An arginine stands out on one helix of this target, a bacterial cation transport regulator: its long, charged side chain sits right beside a strip of valines, alanine and glycine. The binder is a nanobody that covers this strip and the neighbouring helices. Every structure and binding verdict here comes from computation, with no experiment behind it.

Target: MPYKTIKDLPEGVQHVLPHHAQEIYRAAYNNAHSQYFKKDTRRDPEDSLEEICHRVAWGAVKVVYRKNAQGKWVEK

Starting nanobody: QVQLQESGGGLVQAGDSLRLSCAASGRTSGIYLMGWFRQAPGKEREFVAASLSETFYGDSVKGRFTISRNNAKNTVYLQMNSLKPEDTAVYYCVALALVYDPDSGGFEPYVYWGQGTQVTVSS

Predicted complex (target, then binder):
Amino acid sequence: MPYKTIKDLPEGVQHVLPHHAQEIYRAAYNNAHSQYFKKDTRRDPEDSLEEICHRVAWGAVKVVYRKNAQGKWVEK
Amino acid sequence: QVQLQESGGGLVQAGDSLRLSCAASGRTSGIYLMGWFRQAPGKEREFVAASLSETFYGDSVKGRFTISRNNAKNTVYLQMNSLKPEDTAVYYCVALALVYDPDSGGFEPYVYWGQGTQVTVSS
Repeated sequence: MPYKTIKDLPEGVQHVLPHHAQEIYRAAYNNAHSQYFKKDTRRDPEDSLEEICHRVAWGAVKVVYRKNAQGKWVEK
Repeated sequence: QVQLQESGGGLVQAGDSLRLSCAASGRTSGIYLMGWFRQAPGKEREFVAASLSETFYGDSVKGRFTISRNNAKNTVYLQMNSLKPEDTAVYYCVALALVYDPDSGGFEPYVYWGQGTQVTVSS
């Protein structure tokens, strides 16, 4: 299910990430959702698709941001 | 798996423009992000720009640099306008790919980096 705005992101993501990182998360999630929506029917598409999309979204965030010693996400 | 080759770096004067290219080869079908980082001497690697379904820019280059992508060629470009001496750095291409890994039984994210291309902006 694509996230139309950052307000639609999971609350854990909204609480942890700065707004710019949330926009990256949303864009990466929605892209993966669109790309993999019609994947192989031999797997449960809802469970597998959501897991893939979250991993893609976090991967994109982690390329641009890192968690510092205070536990806050900052741009690299 | 994925190889990235940057090109287009060089020596220019302040105010000039340059266009960097990064071509991806190998197993490129799973790439979902391409982008650019840079590293000036004595500094940590800094985010410059990323291309997904949208484009994202670091604050120091917003308005001056533009990232674009040719999916048919698996190539990303960085158009750098109004260059300043502070933009002097090695510019690195980055790609994120989601690749099916039979050992894990699922898709795994991989990060790939290029070798870098030097951009020097003289005053």

Numbering is sequential along each chain, with no antibody scheme applied. That arginine is target R55, and the strip runs through V56, G59, A60, V63 and V64. Each mutant is compared with the template, meaning the best design so far, which is initially the starting nanobody.

## Mutant 1: F56Y

Binder F56, in CDR2, rests against target E23 and I24. Think of F56Y as a downgrade to predicted binding. The mutant cannot be placed on the target with confidence, so there are no new contacts to read. The added hydroxyl may be awkward to bury there.

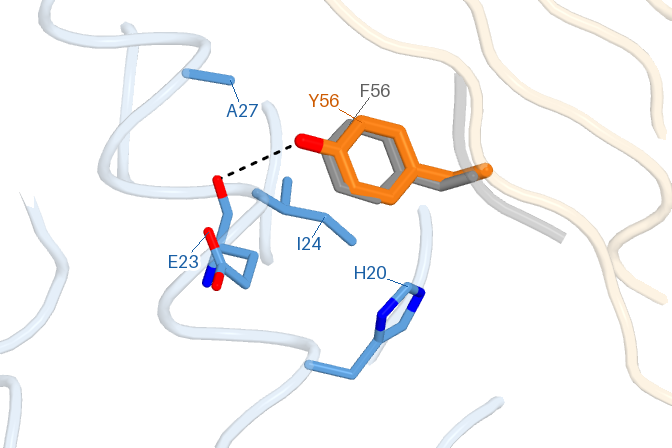
F56Y near target H20, E23, I24 and A27, with the old side chain gray, the new one orange and target residues blue. Only one of the repeated predictions is pictured each time, with dashes for its possible hydrogen bonds; some don't hold up in repeat predictions, and the text doesn't count them.

## Mutant 2: F107Y

In CDR3, binder F107 lies against target K39. F107Y is about neutral for predicted binding. The tyrosine only grazes target I52 and R55, which suggests a loosely held ring with room for a hydroxyl. The template stays.

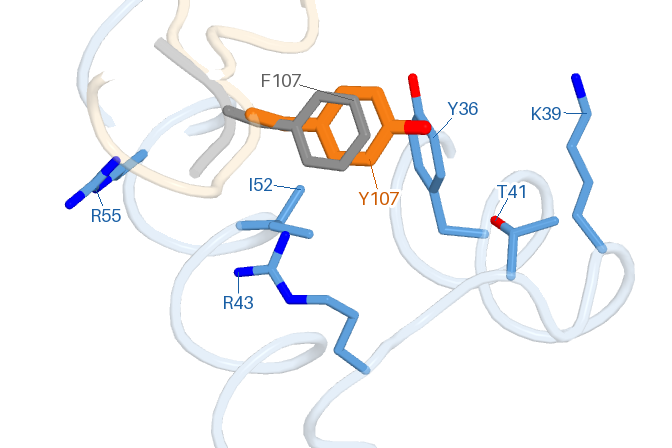
F107Y with target Y36, K39, I52 and R55.

## Mutant 3: S53L

Let's talk about S53L, at a CDR2 serine that just brushes target A27. It hurts modelled binding. The leucine reaches target N30 and N31, and binder Y32 gains a hydrogen bond to the target V56 backbone. Those asparagines are polar, so covering them with hydrocarbon may cost more than it returns.

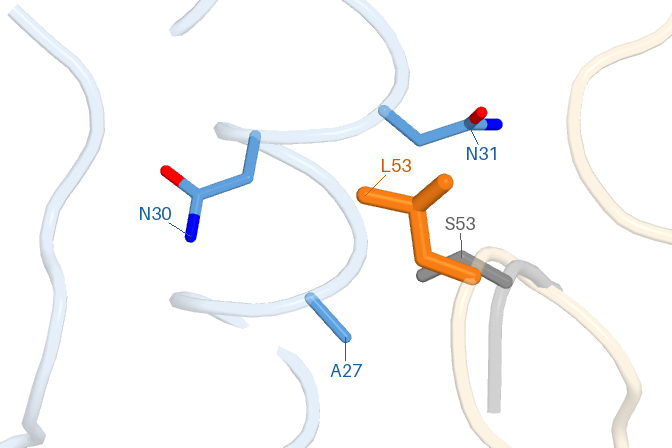
S53L beside target A27, N30 and N31.

## Mutant 4: L52M

Next is L52M, where the binder's CDR2 leucine sits on target A27 and A28. The computed verdict is an impaired binder. Methionine keeps both alanines and extends to target I24. Leucine probably fits this shallow surface already, and a longer, more flexible chain is costlier to hold still.

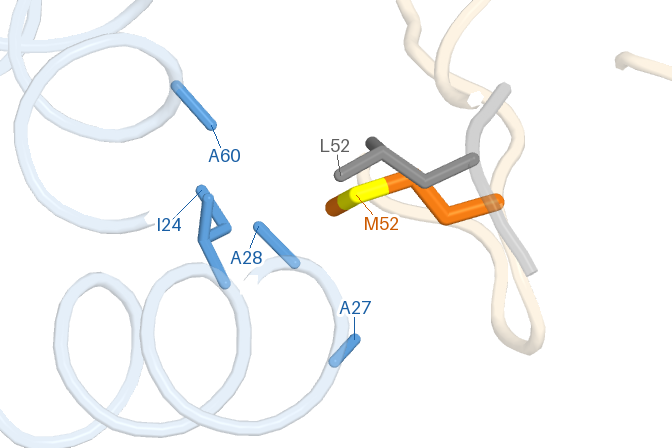
L52M against target I24, A27 and A28.

## Mutant 5: L98Y

Binder L98, in CDR3, nestles among target Y36, I52 and V56. If L98Y is applied, predicted binding goes down. Tyrosine meets the same residues, and binder Y32 again bonds to the V56 backbone. The contacts don't explain the loss, though a rigid ring may suit this hollow less than a compact aliphatic chain.

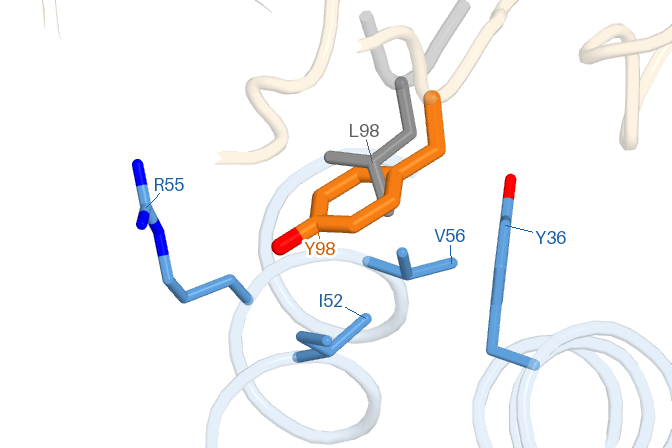
L98Y among target Y36, I52, R55 and V56.

## Mutant 6: F56R

F56R replaces the CDR2 ring lying on target E23 and I24. Think of it as a large downgrade to predicted binding. Arginine could in principle pair with E23, but no reliable complex emerges. Taken with F56Y, this suggests the spot wants a nonpolar face, with a charge tolerated even less than a hydroxyl.

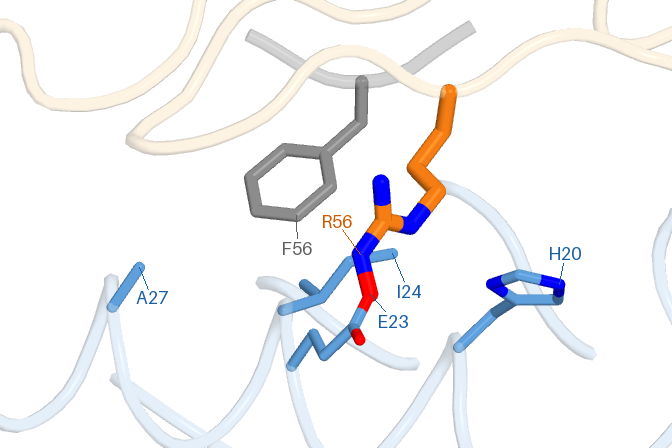
F56R near target H20, E23, I24 and A27.

## Mutant 7: F107I

F107I swaps the CDR3 ring touching target K39 for a branched aliphatic chain. It is unfavorable for modelled binding. Isoleucine settles against target Y36 and I52, with a backbone hydrogen bond to R55. Binder F56 picks up target H20, while binder L98 loses I52. Since tyrosine is tolerated here, the loop may prefer an aromatic residue.

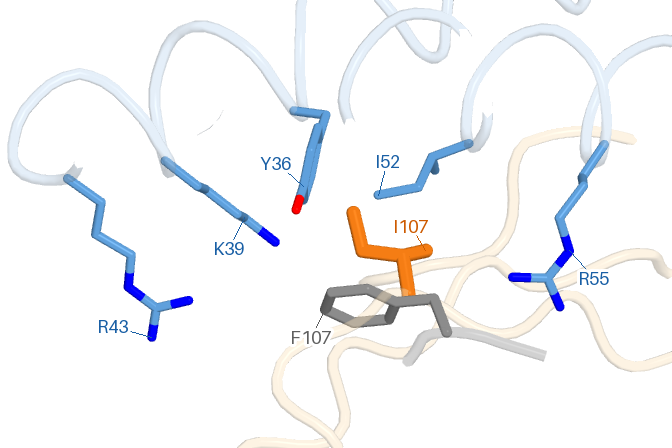
F107I with target Y36, K39, I52 and R55.

## Mutant 8: V111I

Now consider V111I, at a CDR3 valine in faint contact with target V63. It hurts predicted binding. No trustworthy binding mode comes out, so the cause is unclear, although the extra carbon might crowd the base of the loop.

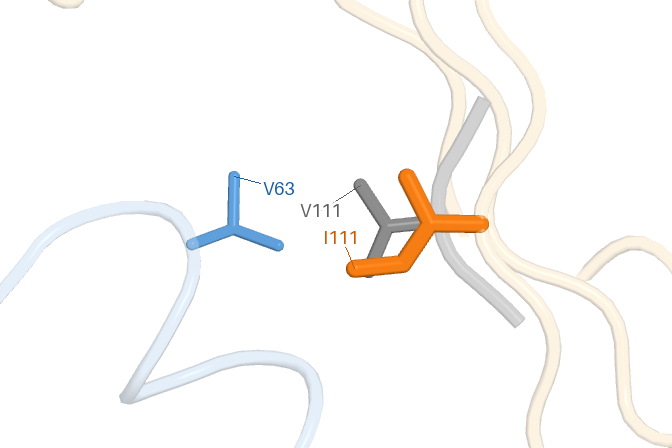
V111I beside target V63.

## Mutant 9: Y32Q

Y32Q alters the binder's CDR1 tyrosine, which leans on target V56. The computed verdict is a greatly improved binder. Glutamine keeps the V56 contact and hydrogen bonds to target N31 and Q35. It likely suits this boundary between nonpolar and polar surface, with its methylenes against the valine and its amide paired with the target's amides. This mutant becomes the template.

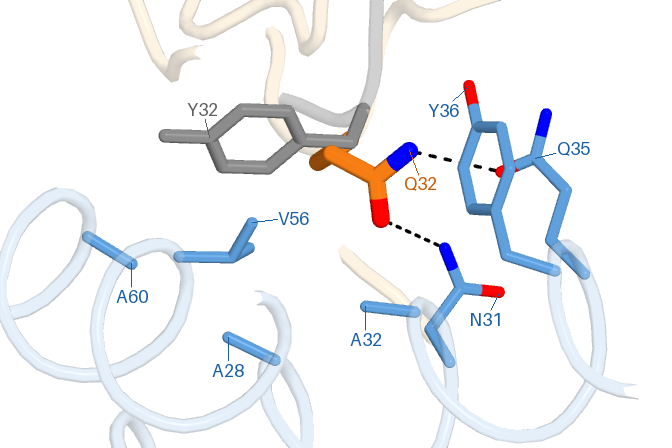
Y32Q with target N31, Q35 and V56.

## Mutant 10: E54Y

Binder E54, in CDR2, forms a salt bridge with target R26 but also sits near the negative E23. Apply E54Y and predicted binding stays about flat. Tyrosine hydrogen bonds to R26 and covers target A27, while binder L96 loses target V63. Relieved repulsion and added packing may offset the lost salt bridge. The template keeps its glutamate.

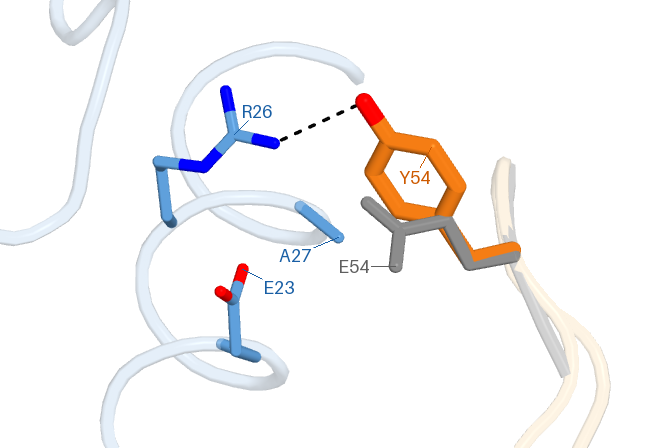
E54Y near target E23, R26 and A27.

## Mutant 11: L96Y

In CDR3, binder L96 lies across target G59, A60 and V63. Think of L96Y as a step down in predicted binding. Tyrosine keeps these partners and reaches target V56, hydrogen bonding to its backbone. However, binder L33 loses A60 and binder L98 loses I52, so the larger ring seems to prop its neighbours away from the helix.

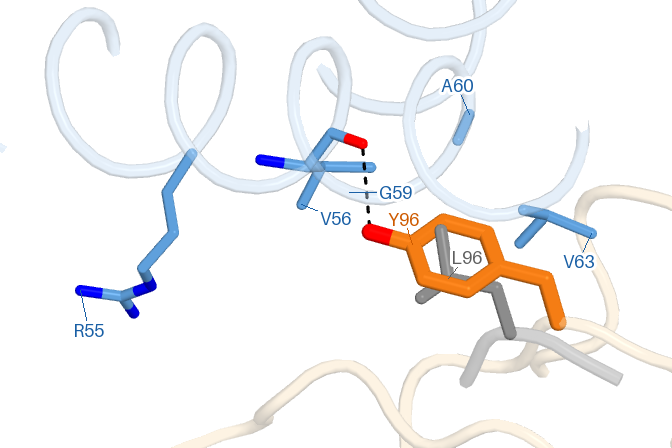
L96Y along target V56, G59, A60 and V63.

## Mutant 12: L52W

L52W puts the largest side chain where binder L52 meets target A27 and A28. It is strongly unfavorable for modelled binding. Tryptophan touches both alanines and I24, but binder Q32 loses its bond to N31 and binder L96 loses V63. Methionine also reaches I24 and also fares worse, so the space is probably leucine-sized.

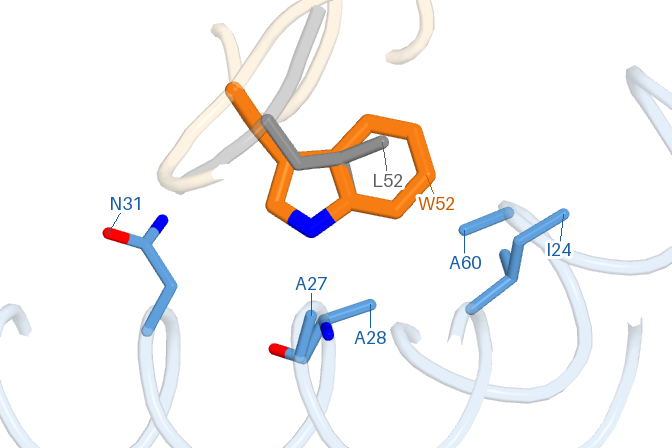
L52W against target I24, A27, A28 and N31.

## Mutant 13: P109L

Let's look at P109L, where a CDR3 proline rests on target R55. It helps predicted binding. Leucine contacts target V56 instead, even as binder Q32 loses its bond to N31 and binder L98 loses I52. Better hydrophobic cover of V56 may outweigh those losses, and removing proline could also let the loop relax. The template now carries Y32Q+P109L.

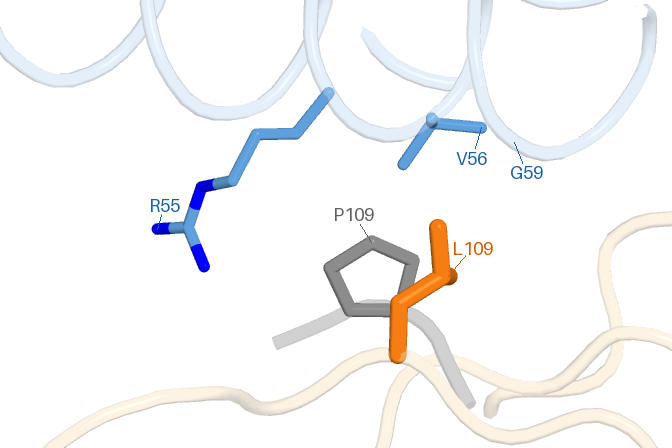
P109L beside target R55, V56 and G59.

## Mutant 14: L33P

L33P concerns the binder's CDR1 leucine, which sits on target A60. The computed verdict is a severely impaired binder. Proline only skims target N31, V56 and A60. Elsewhere, binder S53 bonds to the A27 backbone, L98 regains I52 and V111 presses on V63. These gains apparently cannot replace the leucine's packing, and proline, which lacks a backbone NH, may also distort the strand leaving CDR1.

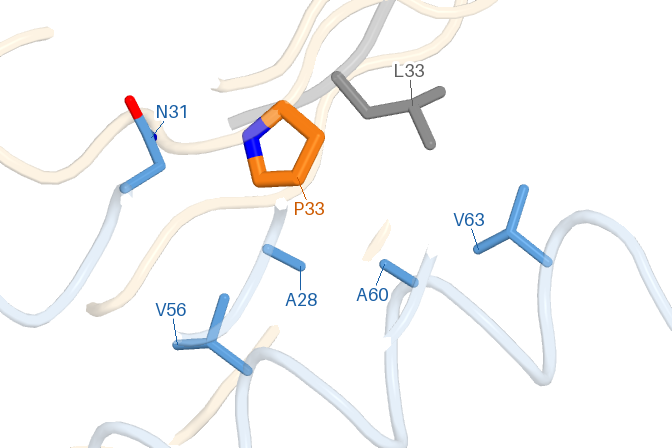
L33P facing target N31, V56 and A60.

## Mutant 15: G106R

Binder G106, in CDR3, has no consistent partner on the target. With G106R, predicted binding stays roughly level. Arginine lies against target E46 and D47, forming a salt bridge with D47, and binder L109 gains R55. The new charge is also close to the positive R55, which may cancel the benefit of an exposed ion pair. The glycine stays.

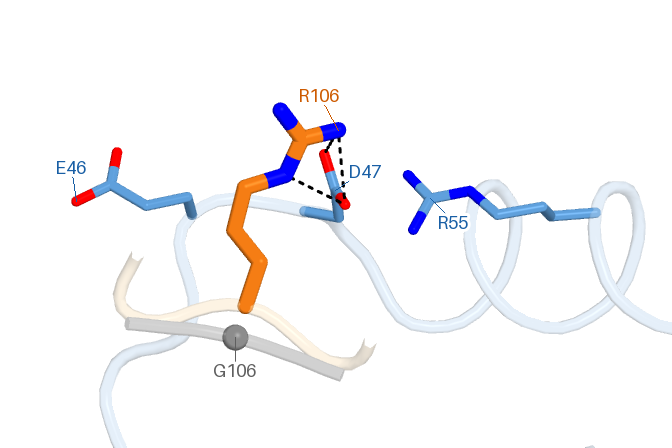
G106R with target E46, D47 and R55.

## Mutant 16: G58A

Binder G58, in CDR2, makes only glancing contact with target E75. G58A is essentially neutral for modelled binding. Alanine's contact is just as faint, so the methyl probably has little to engage. The template is unchanged.

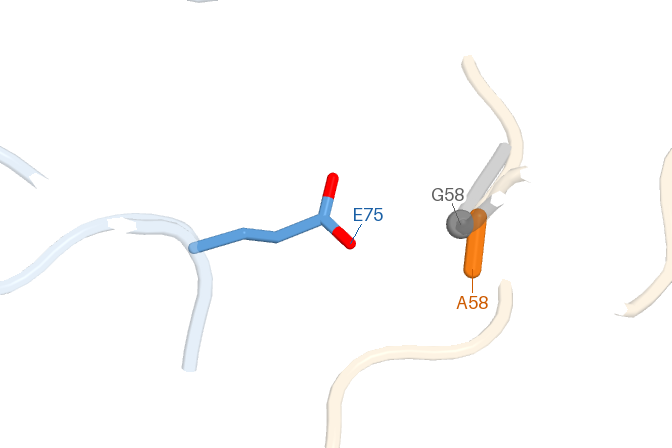
G58A beside target E75.

## What the target wants

The best design is Y32Q+P109L, predicted to bind far better than the starting nanobody, with a confidently modelled interface.

Final nanobody: QVQLQESGGGLVQAGDSLRLSCAASGRTSGIQLMGWFRQAPGKEREFVAASLSETFYGDSVKGRFTISRNNAKNTVYLQMNSLKPEDTAVYYCVALALVYDPDSGGFELYVYWGQGTQVTVSS

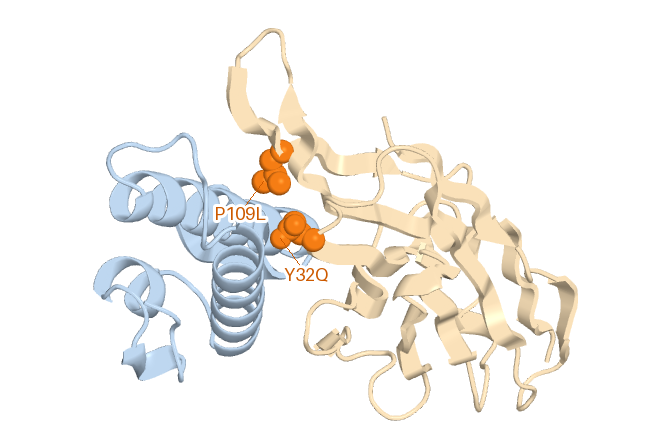
The whole final complex, with the target pale blue, the binder pale orange and the side chains that differ from the start as orange spheres.

The predictions favor leucines over the target's small nonpolar residues: binder L33 on A60, L96 on G59, A60 and V63, L98 on Y36 and V56, L109 on V56, and L52 on A27 and A28. At binder position 32 they favor glutamine, which in the final model touches V56 and hydrogen bonds to Q35. They also favor keeping phenylalanine at 56, over target E23, I24 and A27, and an aromatic residue at 107.

Binder framework residues F37 and F47 cover target V63, V64, E75 and K76, with F47 bonding backbone to backbone with K76, though no mutant tests them. Binder positions 54, 58 and 106 look more permissive, each accepting one change without a predicted gain.

The modelled results argue against bulkier or longer side chains at binder positions 52, 53, 96, 98 and 111, added polarity at 56, and proline at 33. Several of those mutants add contacts and still fare worse, so the predictions appear to reward a close fit along the helices more than extra reach.